Binding a Dephospho-CoA Kinase Accessory Protein with a Minibinder

A phenylalanine sits on a helix near the end of the target chain, with a histidine one turn away and two tyrosines in the loop beyond. The target is a dephospho-CoA kinase/protein folding accessory domain-containing protein from Enterobacteriaceae, possibly just one domain of it. All structures and binding effects here are computed, and none is measured.

Target: MRILTVVDYDEMWPTLFENERTLLQMTLGKVISRIHHIGSTSVPGLSAKPVIDILIEVANLEELDSLNQAMEGVGYTVRGENGILNRRYFTKGGNQRSHHIHAFATGDAQIIKHLAFRDYPY

Starting binder, 79 residues: QLNFPIIGGKDSFFFGRGDDIKPPPPNAPFFKAFYESLYTEDIKTKEDVLEFAIQLIEQYKPKNPELVLKNIKEALEKQ

Co-folded model of the target and the binder:
């Protein structure tokens, strides 16, 4: 049985996101159009699993694919679509996950879904 | 990999970015965490989904947890 651990909101979660955003901008450069903090750790005051979920908008998924080795170089595991069409999924931290990245091309409906998921009041 | 339909019907947080300011559904924290699990966790079976739902019910204490679980089971049966 897999155990999900939910913890109280940690005031450092926005800082952890910003540190990783900076790393991702350095790693991926102009491929990134936008970066968003998403998921439950992006909602101030909300208890969450302590994993930073990041949504990246890109203009071109093939350009992102050309940087898979660069992503591995900064500690990510490349997961491909992992069950969601036209997603690029990356995980960091192995069994003690620290970050998840969900990348989509600009205009993908999944972007709106993730942002609505975040912004819906609790 | 399970593709999961929207659970909770039109009152769930998956219907619409709030064009209007509306009161949140009473179980939005539970459903945020539950749906997030479906996209991020290594879930392989319908039993895994139910085990995660039960764990999250215990931690978030949603209103009407028996109905919440019943609705999840019904959605799984449609898969």
């Amino acid at each position: 049985m897999r155990i999900l651990t939910v913890v109280d909101y940690d005031e450092m979660w926005p800082t952890l996101f910003e540190n990783e955003r900076t790393l991702l901008q350095m790693t991926l450069g102009k491929v990134i159009s936008r970066i968003h903090h998403i998921g439950s750790t992006s909602v101030p005051g909300l208890s969450a699993k302590p994993v930073i979920d990041i949504l990246i908008e890109v203009a071109n998924l093939e350009e992102l694919d050309s940087l898979n080795q660069a992503m591995e170089g900064v500690g990510y595991t490349v997961r491909g679509e992992n069950g969601i069409l036209n997603r690029r999924y990356f995980t960091k931290g192995g069994n003690q996950r620290s970050h998840h990245i969900h990348a989509f091309a600009t205009g993908d409906a999944q972007i709106i879904k993730h942002l609505a998921f975040r912004d819906y009041p609790y | 990999q399970l593709n999961f339909p929207i659970i909770g019907g039109k009152d769930s947080f998956f219907f619409g970015r709030g064009d209007d300011i509306k009161p949140p559904p009473p179980n939005a924290p539970f459903f945020k965490a539950f749906y997030e699990s479906l996209y991020t966790e290594d879930i392989k079976t319908k039993e895994d989904v139910l085990e995660f739902a039960i764990q999250l019910i215990e931690q978030y204490k949603p209103k009407n947890p028996e109905l919440v679980l019943k609705n999840i089971k019904e959605a799984l049966e449609k898969q």

Every swap is made in the binder, and each variant is compared with the working design, the best so far. At first this is the starting binder, which has no reliably modelled position on the target.

1. What happens to predicted affinity when K32W, T40H and Q55W are introduced? It falls. Aromatic rings replace polar side chains, two in the binder's first helix and one in its second. Neither version docks convincingly, so contacts cannot explain the loss, and the swaps are dropped.

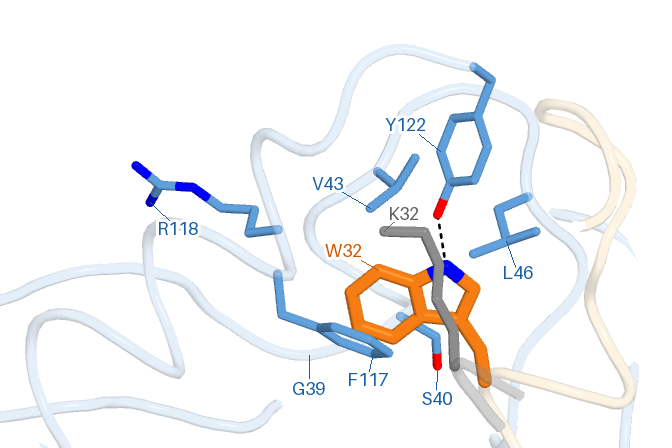
K32W near target Phe117, Arg118 and Tyr122, with the old side chain gray, the new one orange and target residues blue. These views use one predicted model apiece and draw its polar contacts as dashes; the text goes by what most predictions agree on, which may be fewer bonds.

2. In which direction do A28Y, S37Y and F52E push modelled binding? Downward. The first helix gains two bulky tyrosines and the second trades a ring for a negative charge. The placement remains uncertain, and the starting binder stays.

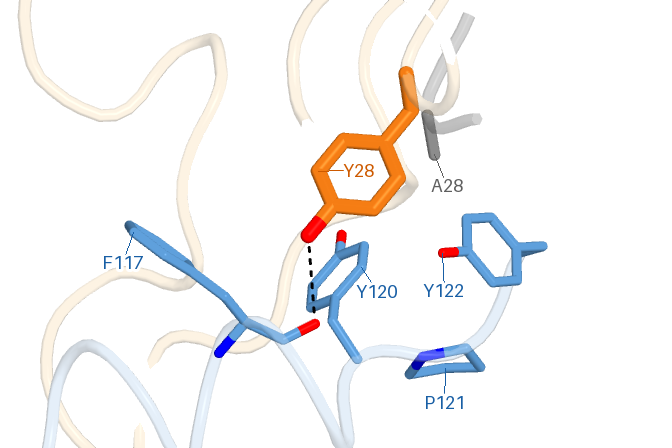
A28Y beside target Phe117, Tyr120, Pro121 and Tyr122.

3. What is the expected affinity change for the Y39Q, F52L, Y60H variant? None to speak of. Three helical aromatics become smaller residues without yielding a dependable pose, and none is kept.

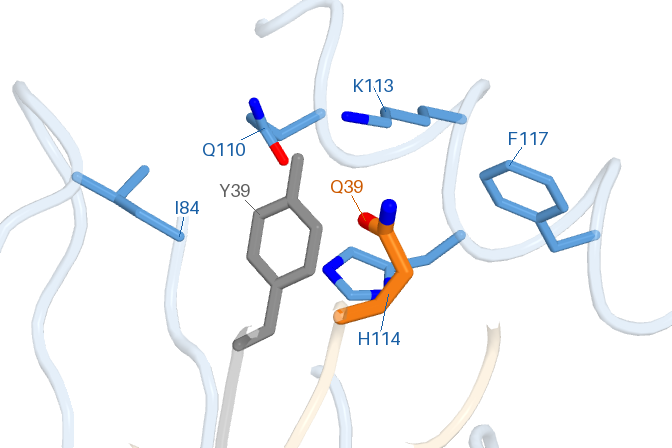
Y39Q beside target Ile84, His114 and Phe117.

4. How does predicted affinity respond to N3H and T40Q? It falls. Histidine enters the binder's opening loop and a longer polar side chain enters the first helix. There are no trustworthy contacts to interpret, and both are discarded.

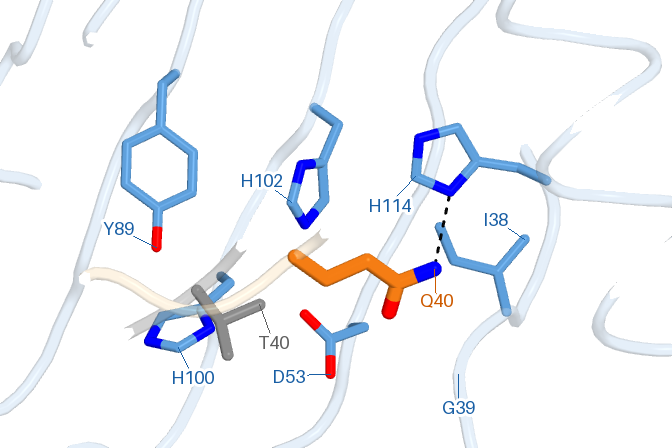
T40Q beside target Asp53, Tyr89, His100 and His102.

5. Which way does E36R push computed binding? Downward. Reversing this charge in the first helix is unfavorable on its own, though without a settled pose the cause is unknown. The binder keeps Glu36.

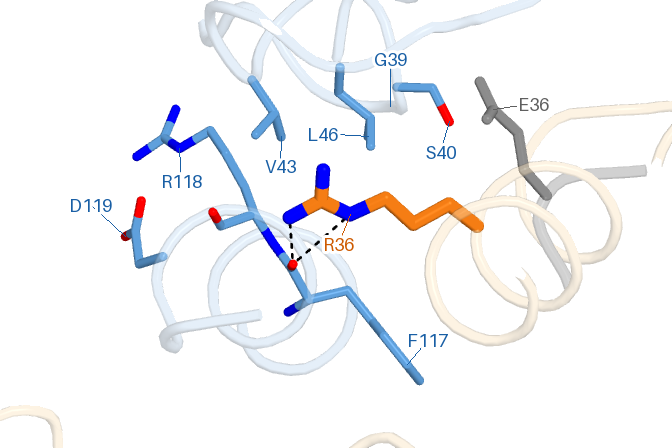
E36R beside target Gly39, Ser40, Arg118 and Asp119.

6. What affinity change is expected from P29I, K32Y and Q55H? A decrease. The first helix loses a proline and a positive charge, and the second gains a ring. The binder still finds no definite seat, so these swaps are set aside.

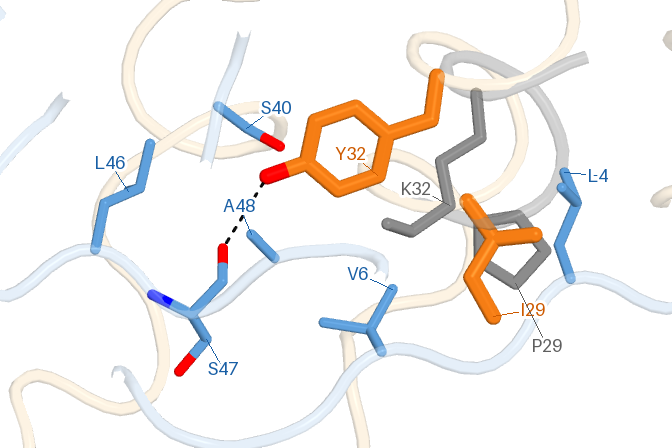
K32Y and P29I near target Leu4, Val6 and Leu46, with the old binder laid onto the new pose.

7. What happens to predicted affinity with Q1N and E41S? It holds steady. Both shorten polar loop residues, and the docking stays unresolved. The starting binder remains the working design.

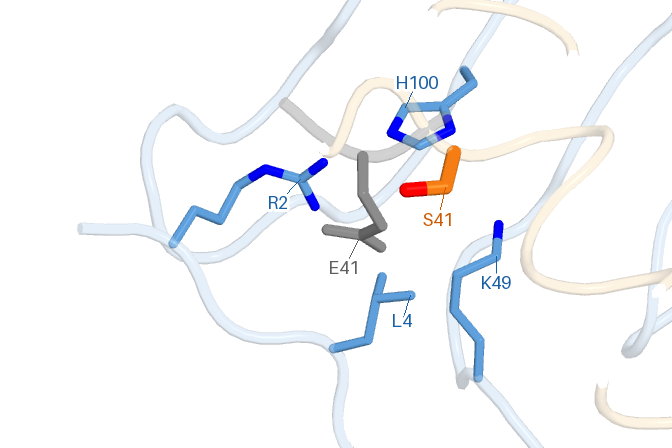
E41S beside target Arg2, Leu4 and Lys49.

8. In which direction does Y39V push modelled binding? Upward. A credible pose appears, with the first helix's new Val39 against target His114 and Phe117. Since this swap comes alone, it earns the credit. A compact nonpolar side chain probably lets the helix settle where tyrosine is too bulky. Val39 is carried forward.

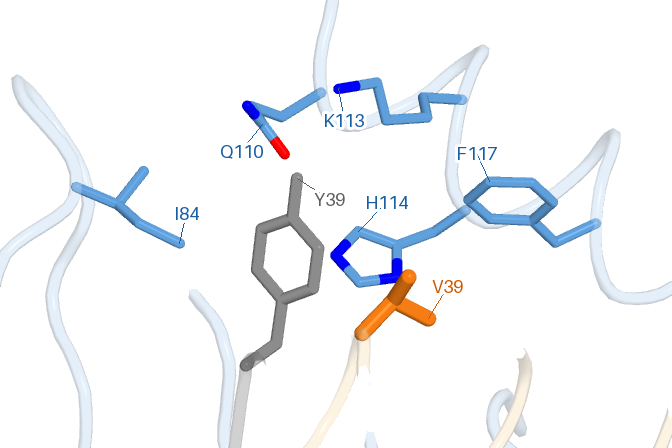
Y39V beside target Ile84, Lys113, His114 and Phe117.

9. What is the expected affinity change for the F13I, T40S, F52A variant? A large increase. The pose shifts. Binder Thr40 hydrogen-bonds to target Lys49 and Asp53, and through its backbone to His100. Its replacement, Ser40, bonds to Asp53 and His102, rests on His100 and uses its backbone to reach Tyr89. In the second helix, Ala52 meets target Met1 where phenylalanine lay on Leu4 and Val6, while loop position 13 lets go of target Tyr120. Binder Pro25 and Ala28 pick up Tyr120 and Pro29 picks up Leu46, as Pro24 and Lys32 lose packing. Smaller side chains may allow a better seating, but no swap is isolated. All three join the working design.

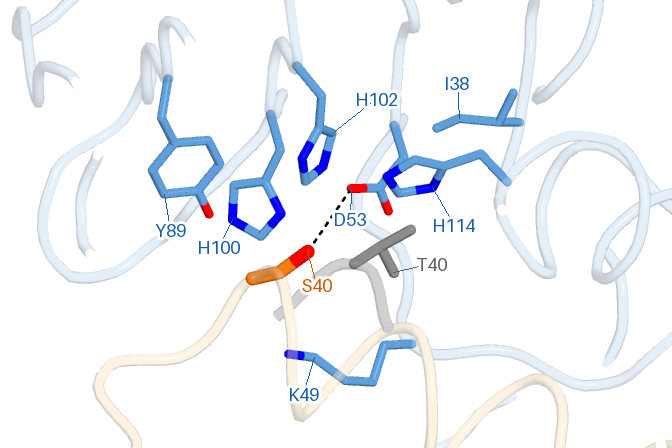
T40S among target Lys49, Asp53, Tyr89, His100 and His102.

10. What happens to predicted affinity when F15I and A28I are introduced? It rises, although binder loop position 15 gives up target Lys113 and Phe117, and binder Pro25 leaves Tyr120. Ile28, in the first helix, touches the same target Tyr120 and Tyr122 as alanine does, and its larger nonpolar surface may cover those rings better. Either swap could be responsible, and both are kept.

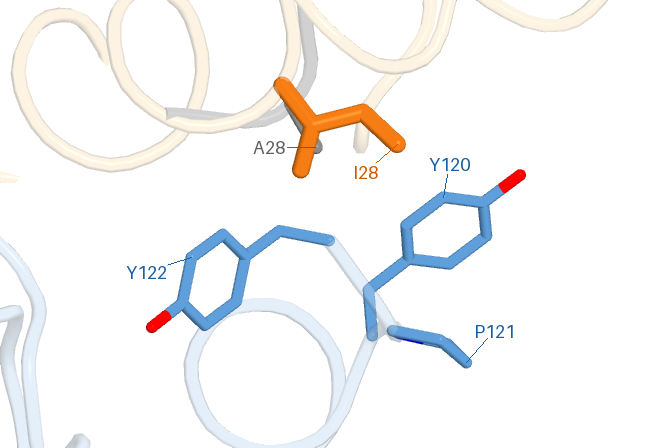
A28I beside target Tyr120, Pro121 and Tyr122.

11. Which way do K32M and S40M push computed binding? Sharply downward. The binder no longer docks reliably. In the working design, Lys32 hydrogen-bonds to the backbone of target Phe117, Arg118 and Tyr120, while Ser40 bonds to target Asp53 and His100. Methionine can replace neither the amine nor the hydroxyl, so the first helix plausibly loses two anchors at once. Neither swap is kept.

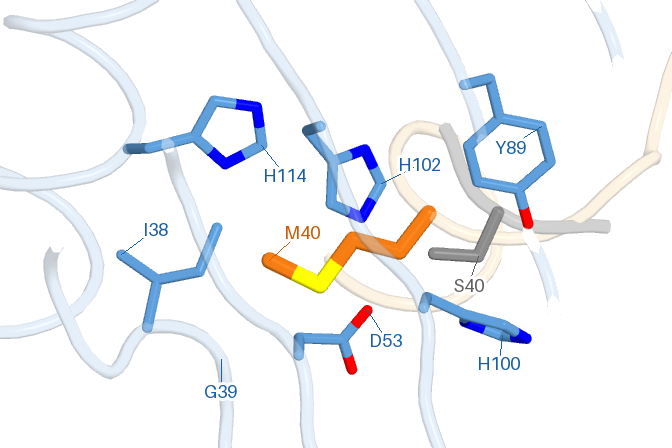
S40M among target Asp53, Tyr89, His100 and His102.

12. What affinity change is expected from I13F and I28A? A decrease. Both restore starting residues without changing partners. Position 13, which in the working design lies against target Phe117 and Tyr120, stays there, and position 28 stays on Tyr120 and Tyr122. Binder Pro24, Pro25 and Lys32 even add packing, so the contacts alone do not explain the result. Both isoleucines remain.

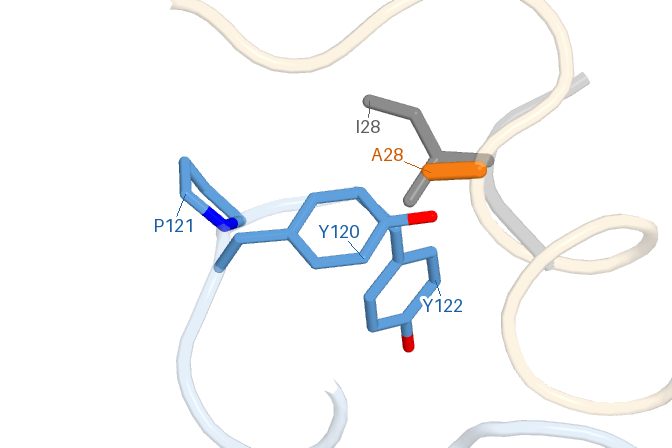
I28A beside target Tyr120, Pro121 and Tyr122.

13. How does predicted affinity respond to S12P, I28A and A52F? It falls. Binder loop position 12 loses a faint touch on target Lys113, Ala28 keeps both target tyrosines, and Phe52 reaches Leu4 as well as Met1. Some packing appears elsewhere, but binder Ser40 loses its hydrogen bond to target Asp53, which may matter more. Two weaker variants now share Ala28, suggesting a preference for isoleucine without proving it. The working design stands.

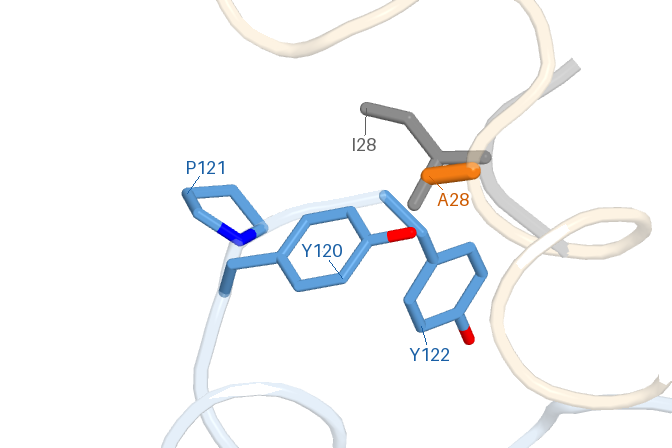
I28A, in the variant with S12P and A52F, near target Tyr120 and Tyr122.

14. In which direction do K32F, L56R and Y60F push modelled binding? Nowhere; it stays about level, though in a different pose. Phe32 lies on target Leu4, Val6 and Lys49, in place of lysine's bonds to the target backbone. In the second helix, position 56 leaves target Leu4, and position 60 leaves Val6 and Ser47. Because the binder sits differently, this tie says little about tolerance in the earlier pose. The swaps are not adopted.

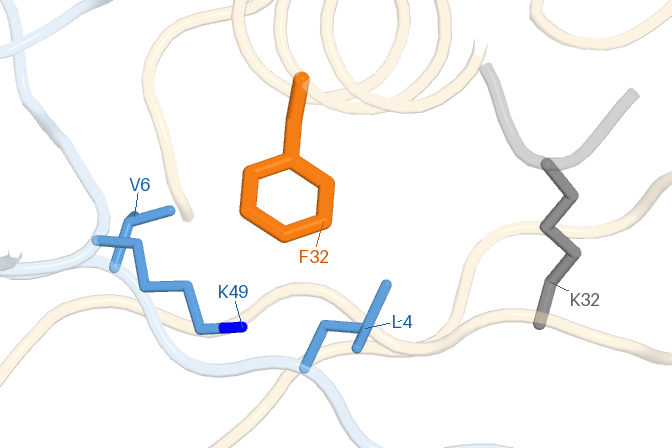
K32F beside target Leu4, Val6 and Lys49, with the old binder laid onto the new pose.

15. What is the expected affinity change for the Q55L variant? A decrease. Gln55, in the second helix, both packs against target Leu4 and hydrogen-bonds to its backbone, whereas leucine only grazes Met1. Binder Ser37 also loses its bond to target Lys49, and binder Glu41 leaves Leu4. The amide seems to fix the helix along the target's first residues, so Gln55 stays.

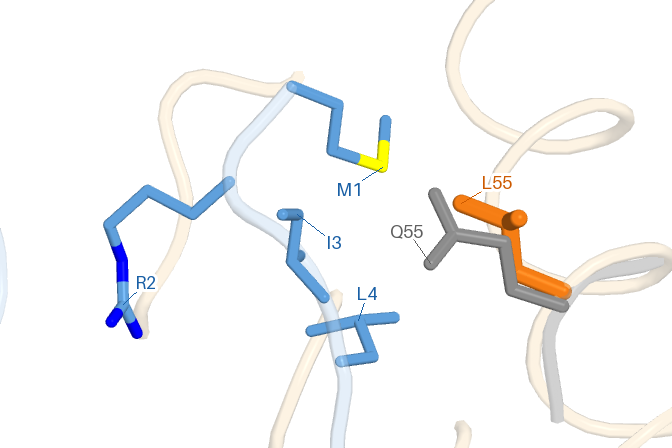
Q55L beside target Met1, Arg2, Ile3 and Leu4.

16. What happens to predicted affinity with I7S and V39L? It falls steeply. Binder loop position 7 loses only a glancing contact with target Lys113. Val39, by now against target Ile84 and His102, becomes a leucine against Ile84 and His114, with the backbone bond to Arg87 intact. Binder Tyr35 loses its packing on Lys113 and His114. The longer leucine may crowd it out, though I7S could contribute. Both swaps are dropped.

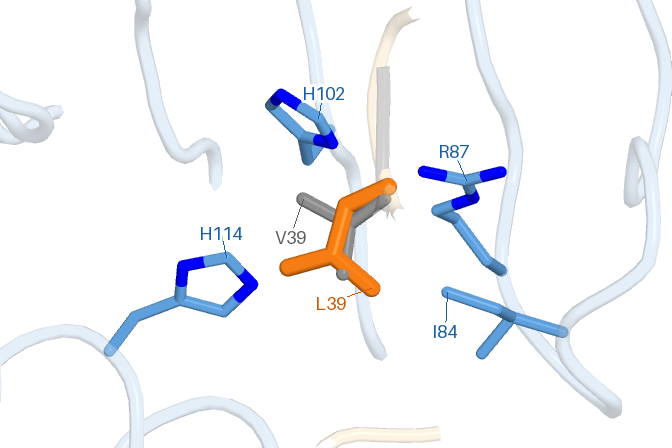
V39L among target Ile84, Arg87, His102 and His114.

17. Which way does L56I push computed binding? Far downward. Both side chains touch target Leu4, so the contacts offer no explanation. Isoleucine branches closer to the backbone, which may disturb the second helix or its packing. Leu56 is retained.

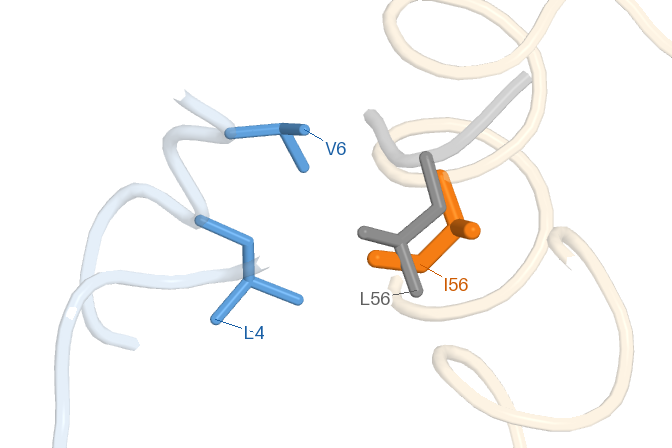
L56I beside target Leu4 and Val6.

18. What affinity change is expected from E36S and D42E? A large decrease. Binder Glu36 rests on target Gly39, close to the like charge of Asp53. Serine removes that apparent repulsion but only brushes target Ser40 and Asp53. In the binder's loop, Asp42 forms a salt bridge with target Arg79, while the longer glutamate merely skims Arg79 and Asn82. Lost packing and lost charge pairing may both count, and new contact between binder Lys32 and target Leu46 does not compensate. Neither swap is kept.

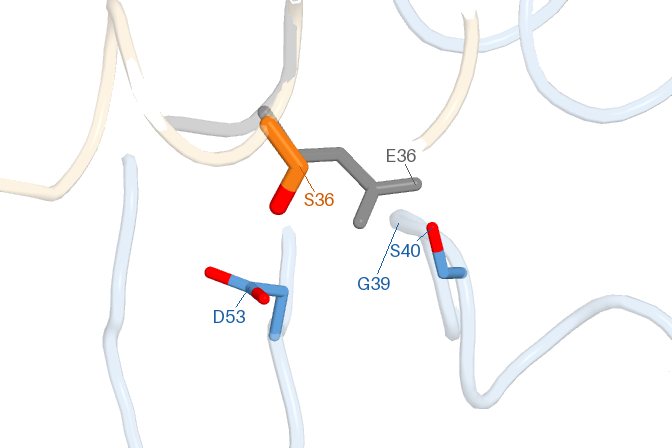
E36S beside target Gly39, Ser40 and Asp53.

The best design overall is variant 10, which carries F13I, F15I, A28I, Y39V, T40S and F52A. It has a confidently modelled interface and is predicted to bind far better than the starting binder.

Final binder: QLNFPIIGGKDSIFIGRGDDIKPPPPNIPFFKAFYESLVSEDIKTKEDVLEAAIQLIEQYKPKNPELVLKNIKEALEKQ

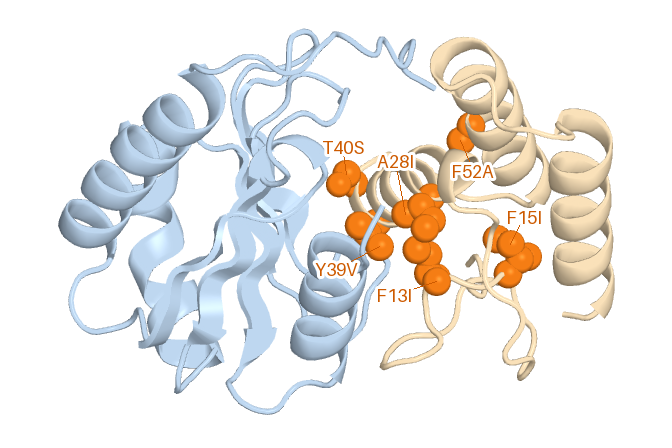
The final complex, with the target pale blue, the binder pale orange and side chains that differ from the start as orange spheres.

What does this target want from a binder? Along the first helix, the predictions favor a compact valine at 39 against target Ile84 and His102, and a small hydroxyl at 40 for Asp53 and His100. Binder Tyr35 lies over target Lys113, His114 and Phe117, while Lys32 donates hydrogen bonds to the backbone just beyond. Isoleucines at binder positions 13 and 28 cover the target's Phe117, Tyr120 and Tyr122, though neither is tested alone.

In the following loop, the favored design uses acids: Glu41 pairs with target Arg2 and Lys49, and Asp42 with Arg79. Its second helix follows the target's first residues, with a small Ala52 at Met1, Gln55 and Leu56 at Leu4, and Gln59 and Tyr60 at Val6.

The predictions argue most directly against tyrosine at 39, leucine at 55 and isoleucine at 56. Combined swaps also caution against leucine at 39, methionines at 32 and 40, and shortening Glu36 while lengthening Asp42. Even a swap that preserves charge or hydrophobicity can be costly in these models, so side-chain length and branching deserve as much attention as chemical class.